# Shaping a minibinder against a BrnT family toxin

A glutamate, set in a strand among valine, leucine and isoleucine, marked the binding site on the target, a bacterial BrnT family toxin. All structures and changes in binding described here were computed, not measured.

Target sequence: MLSFAWDDRKAAANLAKHGVGFTEATEAFHDPYGVELIDDRFDYGEDRFIIIAMARNRCLTVAYAESNDAVRLISARPSTRTEQDAYFKAQG

Starting minibinder, 93 residues: RFVRRIRRFRQQLRSFERLVEEGGDDRDEIRDLFEQLKVLMEELDELRNSDADDEEIEELMEMFDDIARSLVRIIRRLYKDFFRDRDEDFDDD

The two are predicted to dock like this:
């Protein structure tokens, strides 16, 4: 079972901005059809990743890092249309 | 050892395969990078089944990450809405 960690203040900000709680975002990691990519958007000084996957009844895009067998959540939002298209095309 | 990172590499490889099947203007470059990732995954599997040192395996994983970053950069240029920058994704400073 995956372990998850996050900063509570970032989780609250993410919920306020995107309407996505980090508890809901963890469900994306149980989707075996998740699209997982390395996050090359910036040099963060660590490896970061993005998963596009279903959580409950919607497709989310979740940014995360890994360390010591834990997934550290950074942000989560509803997927864009392009991201949804990539996810659903991969299923079909 | 390295089970979660290797599983993630396999999922990334599968994700790239789905994303690059549609092709585009940069099809040859995308295909070349994807083939390099497939070769690296095979080499990683071979080293994992041997007595290879952790450092040898980590070197291959770093090479995988470098090539995966290059491929993601091309994909992001082709698909403007694909995990575009959002300010909250940049923490620190």
């Amino acid at each position: 079972m995956l372990s998850f960690a996050w900063d509570d203040r970032k989780a609250a900000a993410n919920l306020a901005k995107h309407g996505v709680g980090f508890t809901e975002a963890t469900e994306a990691f149980h989707d075996p059809y998740g699209v997982e990519l390395i996050d090359d958007r910036f040099d963060y000084g660590e490896d970061r990743f993005i998963i596009i996957a279903m959580a409950r009844n919607r497709c989310l895009t979740v940014a995360y890092a890994e360390s010591n067998d834990a997934v550290r959540l950074i942000s989560a939002r509803p997927s864009t249309r392009t991201e949804q298209d990539a996810y659903f095309k991969a299923q079909g | 050892r390295f089970v979660r990172r290797i599983r993630r590499f396999r999922q990334q490889l599968r994700s790239f395969e789905r994303l690059v099947e549609e092709g585009g203007d940069d099809r040859d470059e995308i295909r070349d990078l994807f083939e390099q990732l497939k070769v690296l995954m095979e080499e990683l599997d071979e080293l994992r089944n041997s007595d290879a040192d952790d450092e040898e395996i980590e070197e291959l994983m770093e090479m995988f990450d470098d090539i995966a970053r290059s491929l993601v950069r091309i994909i992001r240029r082709l698909y403007k809405d694909f995990f575009r920058d959002r300010d909250e994704d940049f923490d620190d400073d």

Binder helix 1 lay along that glutamate, Glu36, and its strand. Helix 3 met the toxin's Ile38 and Asp40, while helix 4 covered its hydrophobic Leu37, Ile50 and Ile52. Each candidate carried binder mutations and was compared with the template, the best design so far.

## The Glu36 strand and its flanks

Predicted affinity was higher with p.Ser15Thr + p.Val72Gln, which became the template. In helix 1, threonine kept serine's hydrogen bond to the target's Glu36 backbone. In helix 3, valine had merely rested against target Asp40, whereas glutamine hydrogen-bonded to it and to the Ile38 backbone. An amide plausibly suited this polar edge, although the binder also shifted and lost its Arg73 salt bridge.

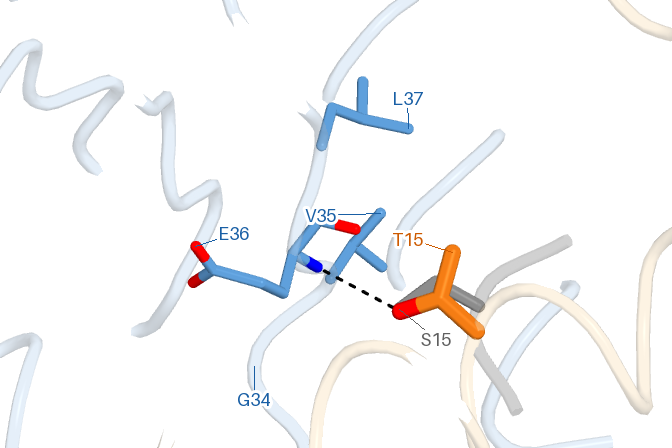
The p.Ser15Thr site, with the old side chain gray, the new one orange and target Gly34 to Leu37 blue. Throughout, dashed lines are the polar contacts of just the one model drawn; the discussion ignores those that don't recur across predictions.

The candidate p.Arg4Phe + p.Asp92Asn left predicted affinity about level and was set aside. Early in helix 1, phenylalanine traded arginine's hydrogen bonds to the target's Asn68 and Asp69 backbone for packing against Tyr64, Glu66 and Val71, perhaps an even exchange. Asn92, in the binder's tail, only grazed the toxin.

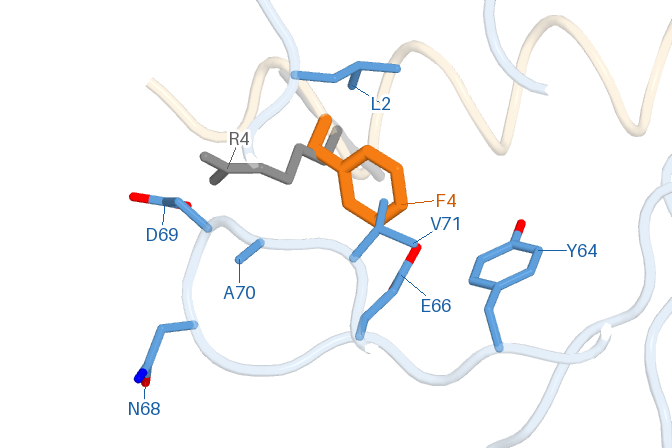
The p.Arg4Phe site among target Leu2, Tyr64, Glu66 and Val71.

With p.Arg8Ile + p.Phe90Val, predicted affinity was far lower, and no reliable binding mode emerged. Arg8 of helix 1 had formed a salt bridge with target Glu66, and Phe90 of the tail had lain against target Arg41, Ile50 and Thr61. Losing either the charge or the ring could have been responsible.

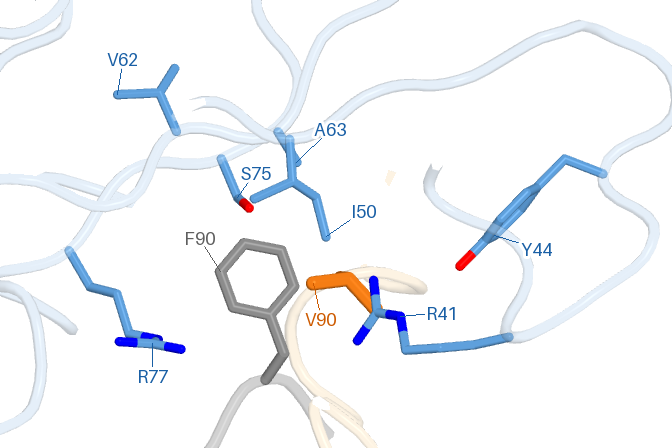
The p.Phe90Val variant laid onto the template's pose, near target Arg41, Ile50 and Arg77.

## The hydrophobic patch

The pair p.Gln11Asn + p.Arg86Ile was computed to be roughly neutral and was not kept. The shorter amide in helix 1 still touched target Glu36 but lost the hydrogen bond to the Asp31 backbone. In helix 4, residue 86 moved from the toxin's Leu37 and Ile50 to Glu83, while binder Phe82 gained packing that may have compensated.

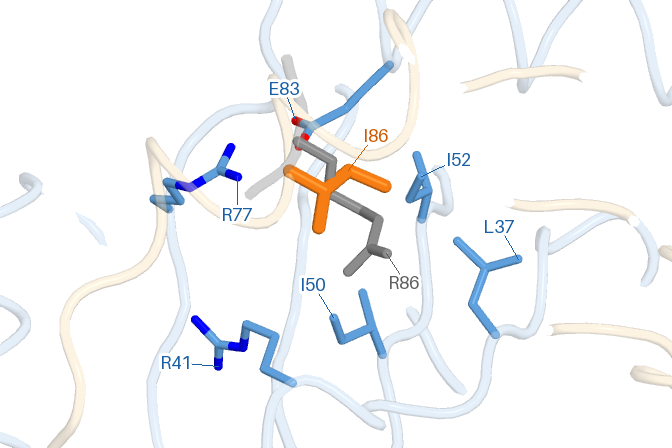
The p.Arg86Ile site beside target Leu37, Ile50 and Glu83.

For p.Arg14Lys + p.Phe82Leu, predicted affinity hardly moved, and the template stood. Lysine gave up a hydrogen bond from helix 1 to the target's Pro32 backbone. In helix 4, leucine kept phenylalanine's contact with target Ala86 and exchanged Leu37 for Thr82 and Glu83, suggesting that a ring was dispensable.

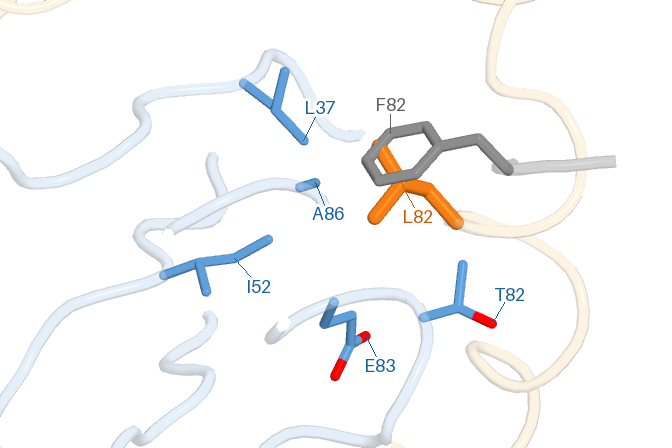
The p.Phe82Leu site with target Leu37, Thr82, Glu83 and Ala86.

## Around target Glu66 and Arg77

The combination p.Arg4Ile + p.Asp92Pro was computed to be favorable and was carried forward. Isoleucine lost arginine's backbone hydrogen bonds but packed against target Glu66, Asp69, Ala70 and Val71. Proline brushed target Tyr44 and Arg48, where aspartate had no lasting partner. Compact nonpolar packing or a stiffer tail might explain the gain.

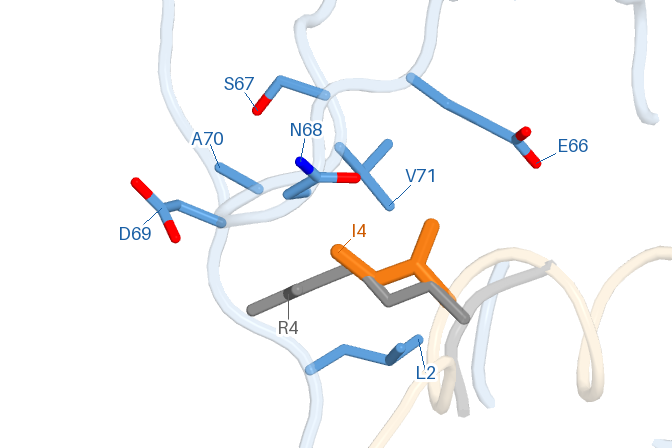
The p.Arg4Ile site against target Leu2 and Glu66 to Val71.

Predicted affinity fell steeply with p.Gln12Leu + p.Asp89His, and the binder could not be placed with confidence. Gln12 of helix 1 had touched target Glu36, and Asp89 of helix 4 had formed a salt bridge with target Arg77. Both polar residues changed together, so neither could be singled out.

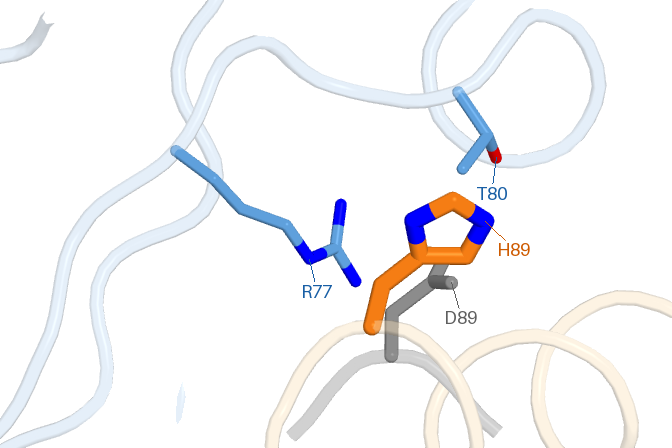
The p.Asp89His site with target Arg77 and Thr80.

The candidate p.Arg8Ala + p.Arg86Glu was computed to be strongly unfavorable. Alanine still touched target Phe49 but lost Glu36 and the Glu66 salt bridge, and residue 86 let go of target Arg41, Ile50 and Glu83. Both mutations made the binder more negative near target glutamates, a likely penalty.

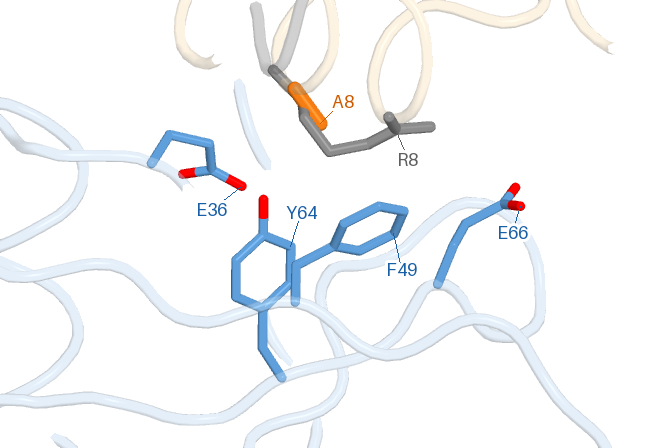
The p.Arg8Ala site facing target Glu36, Phe49 and Glu66.

Far lower predicted affinity followed p.Ile4Ala + p.Ala68Leu + p.Gln72Ile + p.Asp89Glu, which yielded no dependable complex. The mutations trimmed the side chain packed near target Ala70, removed the amide bonded to the Ile38 backbone, added bulk nearby in helix 3 and lengthened the partner of target Arg77. Their separate costs remained unknown.

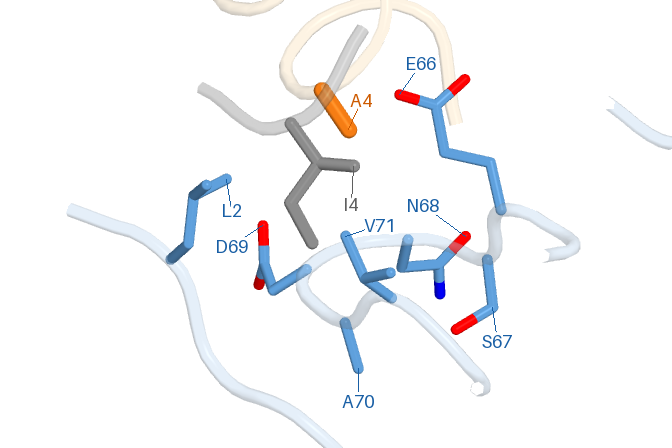
The p.Ile4Ala site beside target Glu66 to Val71.

## The rim of the interface

With p.Arg1Ser + p.Phe2Val + p.Asp93Asn, predicted affinity was higher, giving a new template. Unlike arginine, Ser1 engaged target Ser67 and Asn68, through backbone-to-backbone hydrogen bonds. Binder residue 2 stayed clear of the toxin, and residue 93 lost its hydrogen bond to target Lys10. The N-terminal pairing therefore seemed the likeliest contributor.

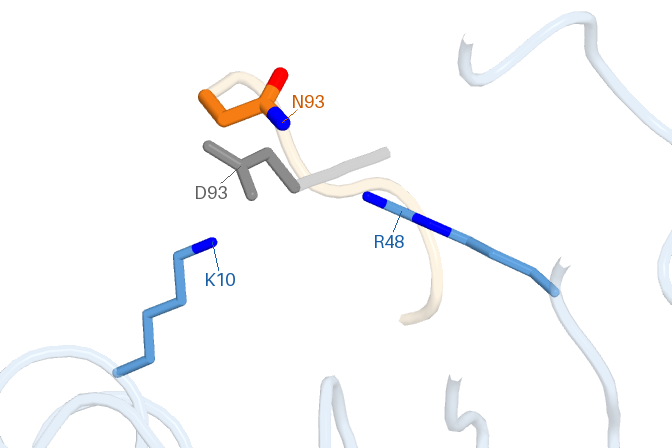
The p.Asp93Asn site near target Lys10 and Arg48, with the old binder laid onto the new pose.

No appreciable change was computed for p.Arg18Ala + p.Glu88Arg, which was dropped. In helix 1, alanine kept contact with target Ala90 but lost the hydrogen bonds to the Tyr33 and Gly34 backbone, which apparently mattered little. Residue 88 of helix 4 was peripheral in either form.

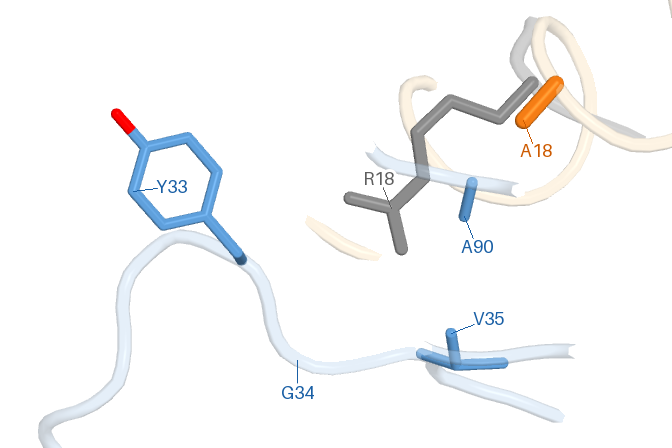
The p.Arg18Ala site with target Tyr33, Gly34 and Ala90.

The mutations p.Glu22Asn + p.Phe90Met raised predicted affinity and entered the template. In helix 1, asparagine replaced a salt bridge to target Lys89 with a hydrogen bond to its backbone. Binder Phe90 had by then lost its stable contacts, whereas methionine reached target Phe42, possibly helped by its flexibility. Binder Tyr79 also gained a hydrogen bond to target Asp40.

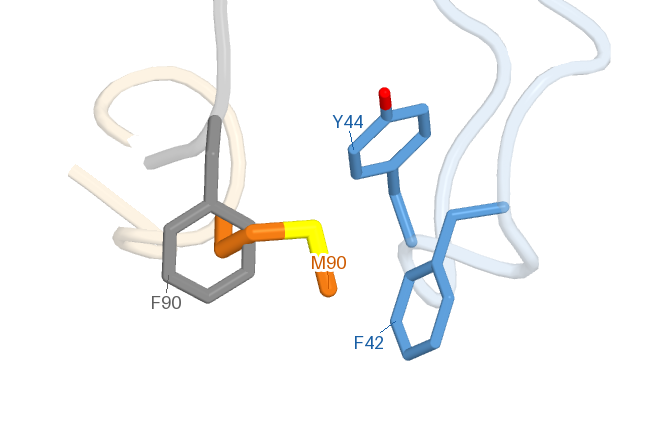
The p.Phe90Met site beside target Phe42 and Tyr44.

For p.Arg14Tyr + p.Tyr79Glu, predicted affinity was much lower, and the binding mode was uncertain. Arg14 had bonded to the target's Pro32 backbone, while Tyr79, in a binder loop, had spanned target Leu37 and Asp40. A glutamate there might have both packed poorly and repelled the aspartate.

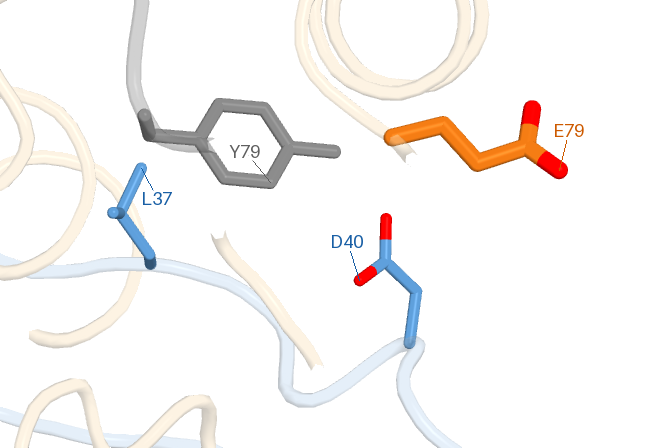
The p.Tyr79Glu variant laid onto the template's pose, with target Leu37 and Asp40.

## The helical faces

The pair p.Ile4Phe + p.Gln11Ala was computed to be highly unfavorable. Phenylalanine exchanged target Glu66 for Leu2 and Asp69, alanine lost the bond to the target's Asp31 backbone, and binder Arg8 and Thr15 lost packing on the Glu36 strand. Both Phe4 and loss of that bond had been tolerated earlier, so a broader loosening of helix 1 was a plausible cause.

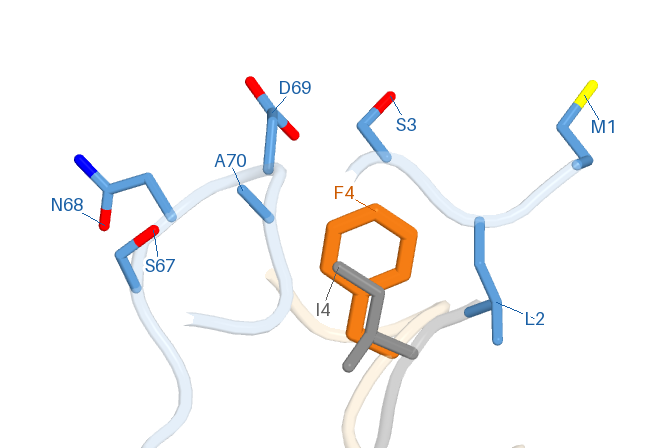
The p.Ile4Phe site among target Leu2, Asp69 and Ala70.

Predicted affinity rose with p.Leu19Phe + p.Met61Ala + p.Arg86Leu + p.Asp89His, and this candidate became the template. As the binder shifted, Leu86 settled on target Ile50 and Glu83, ending arginine's close approach to the like-charged Arg41. Residue 89 gave up a salt bridge to target Arg41 but escaped Asp39, meeting Thr80 and forming a backbone hydrogen bond with Arg77. Phe19 in helix 1 and Ala61 in helix 3 made no lasting contact. Relief of repulsion may have helped, though no mutation was isolated.

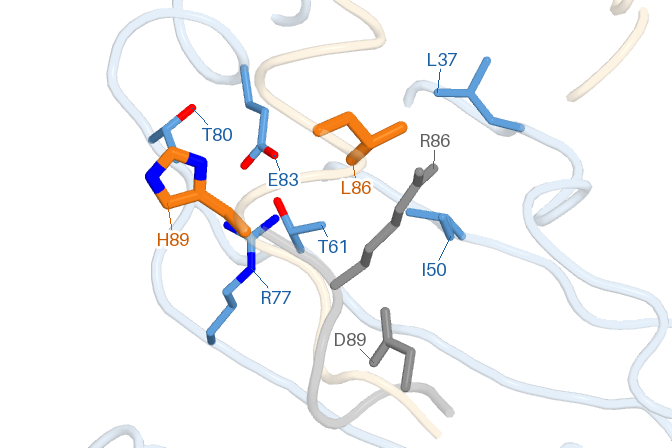
The p.Arg86Leu + p.Asp89His sites near target Ile50, Arg77, Thr80 and Glu83, with the old binder laid onto the new pose.

The candidate p.Gln12Leu + p.Phe16Tyr + p.Pro92Asn had far lower predicted affinity and no trustworthy placement. Of the replaced residues, only Gln12 had steadily touched the toxin, at Glu36. Both candidates bearing Leu12 had now fared badly, while His89 had proved acceptable, which cast suspicion on loss of the glutamine.

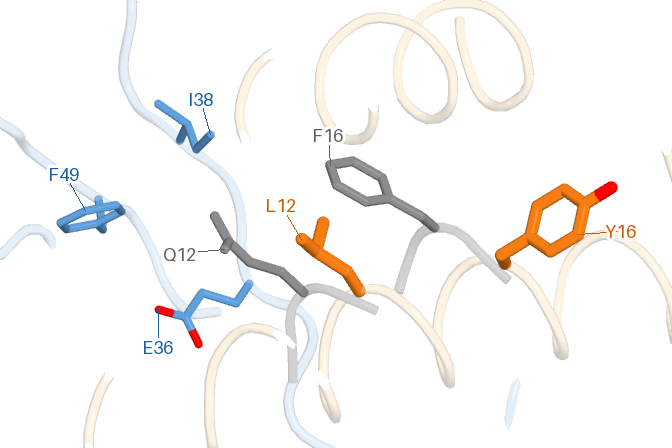
The p.Gln12Leu + p.Phe16Tyr sites with target Glu36, Ile38 and Phe49.

A large drop in affinity was predicted for p.Arg7Glu + p.Gln11His + p.Arg18Glu + p.Gln72Glu. In helix 1, residue 7 lost its salt bridge to target Glu36 and its hydrogen bond to Tyr64. Residues 18 and 72 lost hydrogen bonds to target Ala90 and Asp40, respectively. His11 kept the bond to target Asp31 and packed more widely, but new carboxylates facing an acidic surface probably outweighed this.

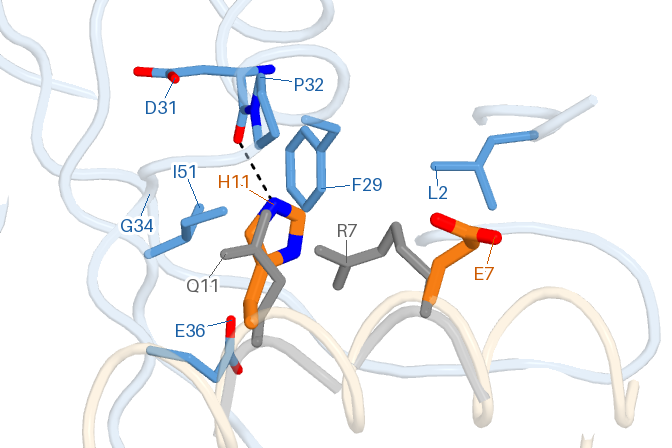
The p.Arg7Glu + p.Gln11His sites with target Leu2, Asp31, Pro32 and Glu36.

## The interface as a whole

The best design was the template established by p.Leu19Phe + p.Met61Ala + p.Arg86Leu + p.Asp89His. Its interface was confidently modelled, and its predicted affinity was far higher than that of the starting binder.

Final sequence: SVVIRIRRFRQQLRTFERFVENGGDDRDEIRDLFEQLKVLMEELDELRNSDADDEEIEELAEMFDDIARSLQRIIRRLYKDFFRDLDEHMDPN

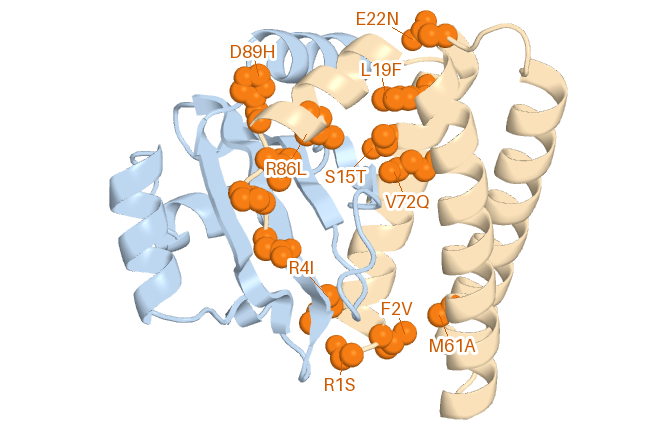
The final complex, with the target pale blue, the binder pale orange and side chains that differ from the start as orange spheres.

Although mutations always came in groups, the predictions favored a recognizable binder. Helix 1 carried a compact hydrophobic residue at position 4, arginines at 7 and 8 for target Glu36 and Glu66, and neutral polar side chains at 11, 12 and 15. Helix 3 offered glutamine at 72 to the target's Ile38 backbone and Asp40. Nonpolar residues at 82, 86 and 90 covered the toxin's Leu37, Ile50 and Ile52, with histidine accommodated at binder position 89. The predictions disfavored combinations that removed Arg8, put leucine at 12, or brought glutamates toward the target's acidic Glu36, Asp40 and Glu83.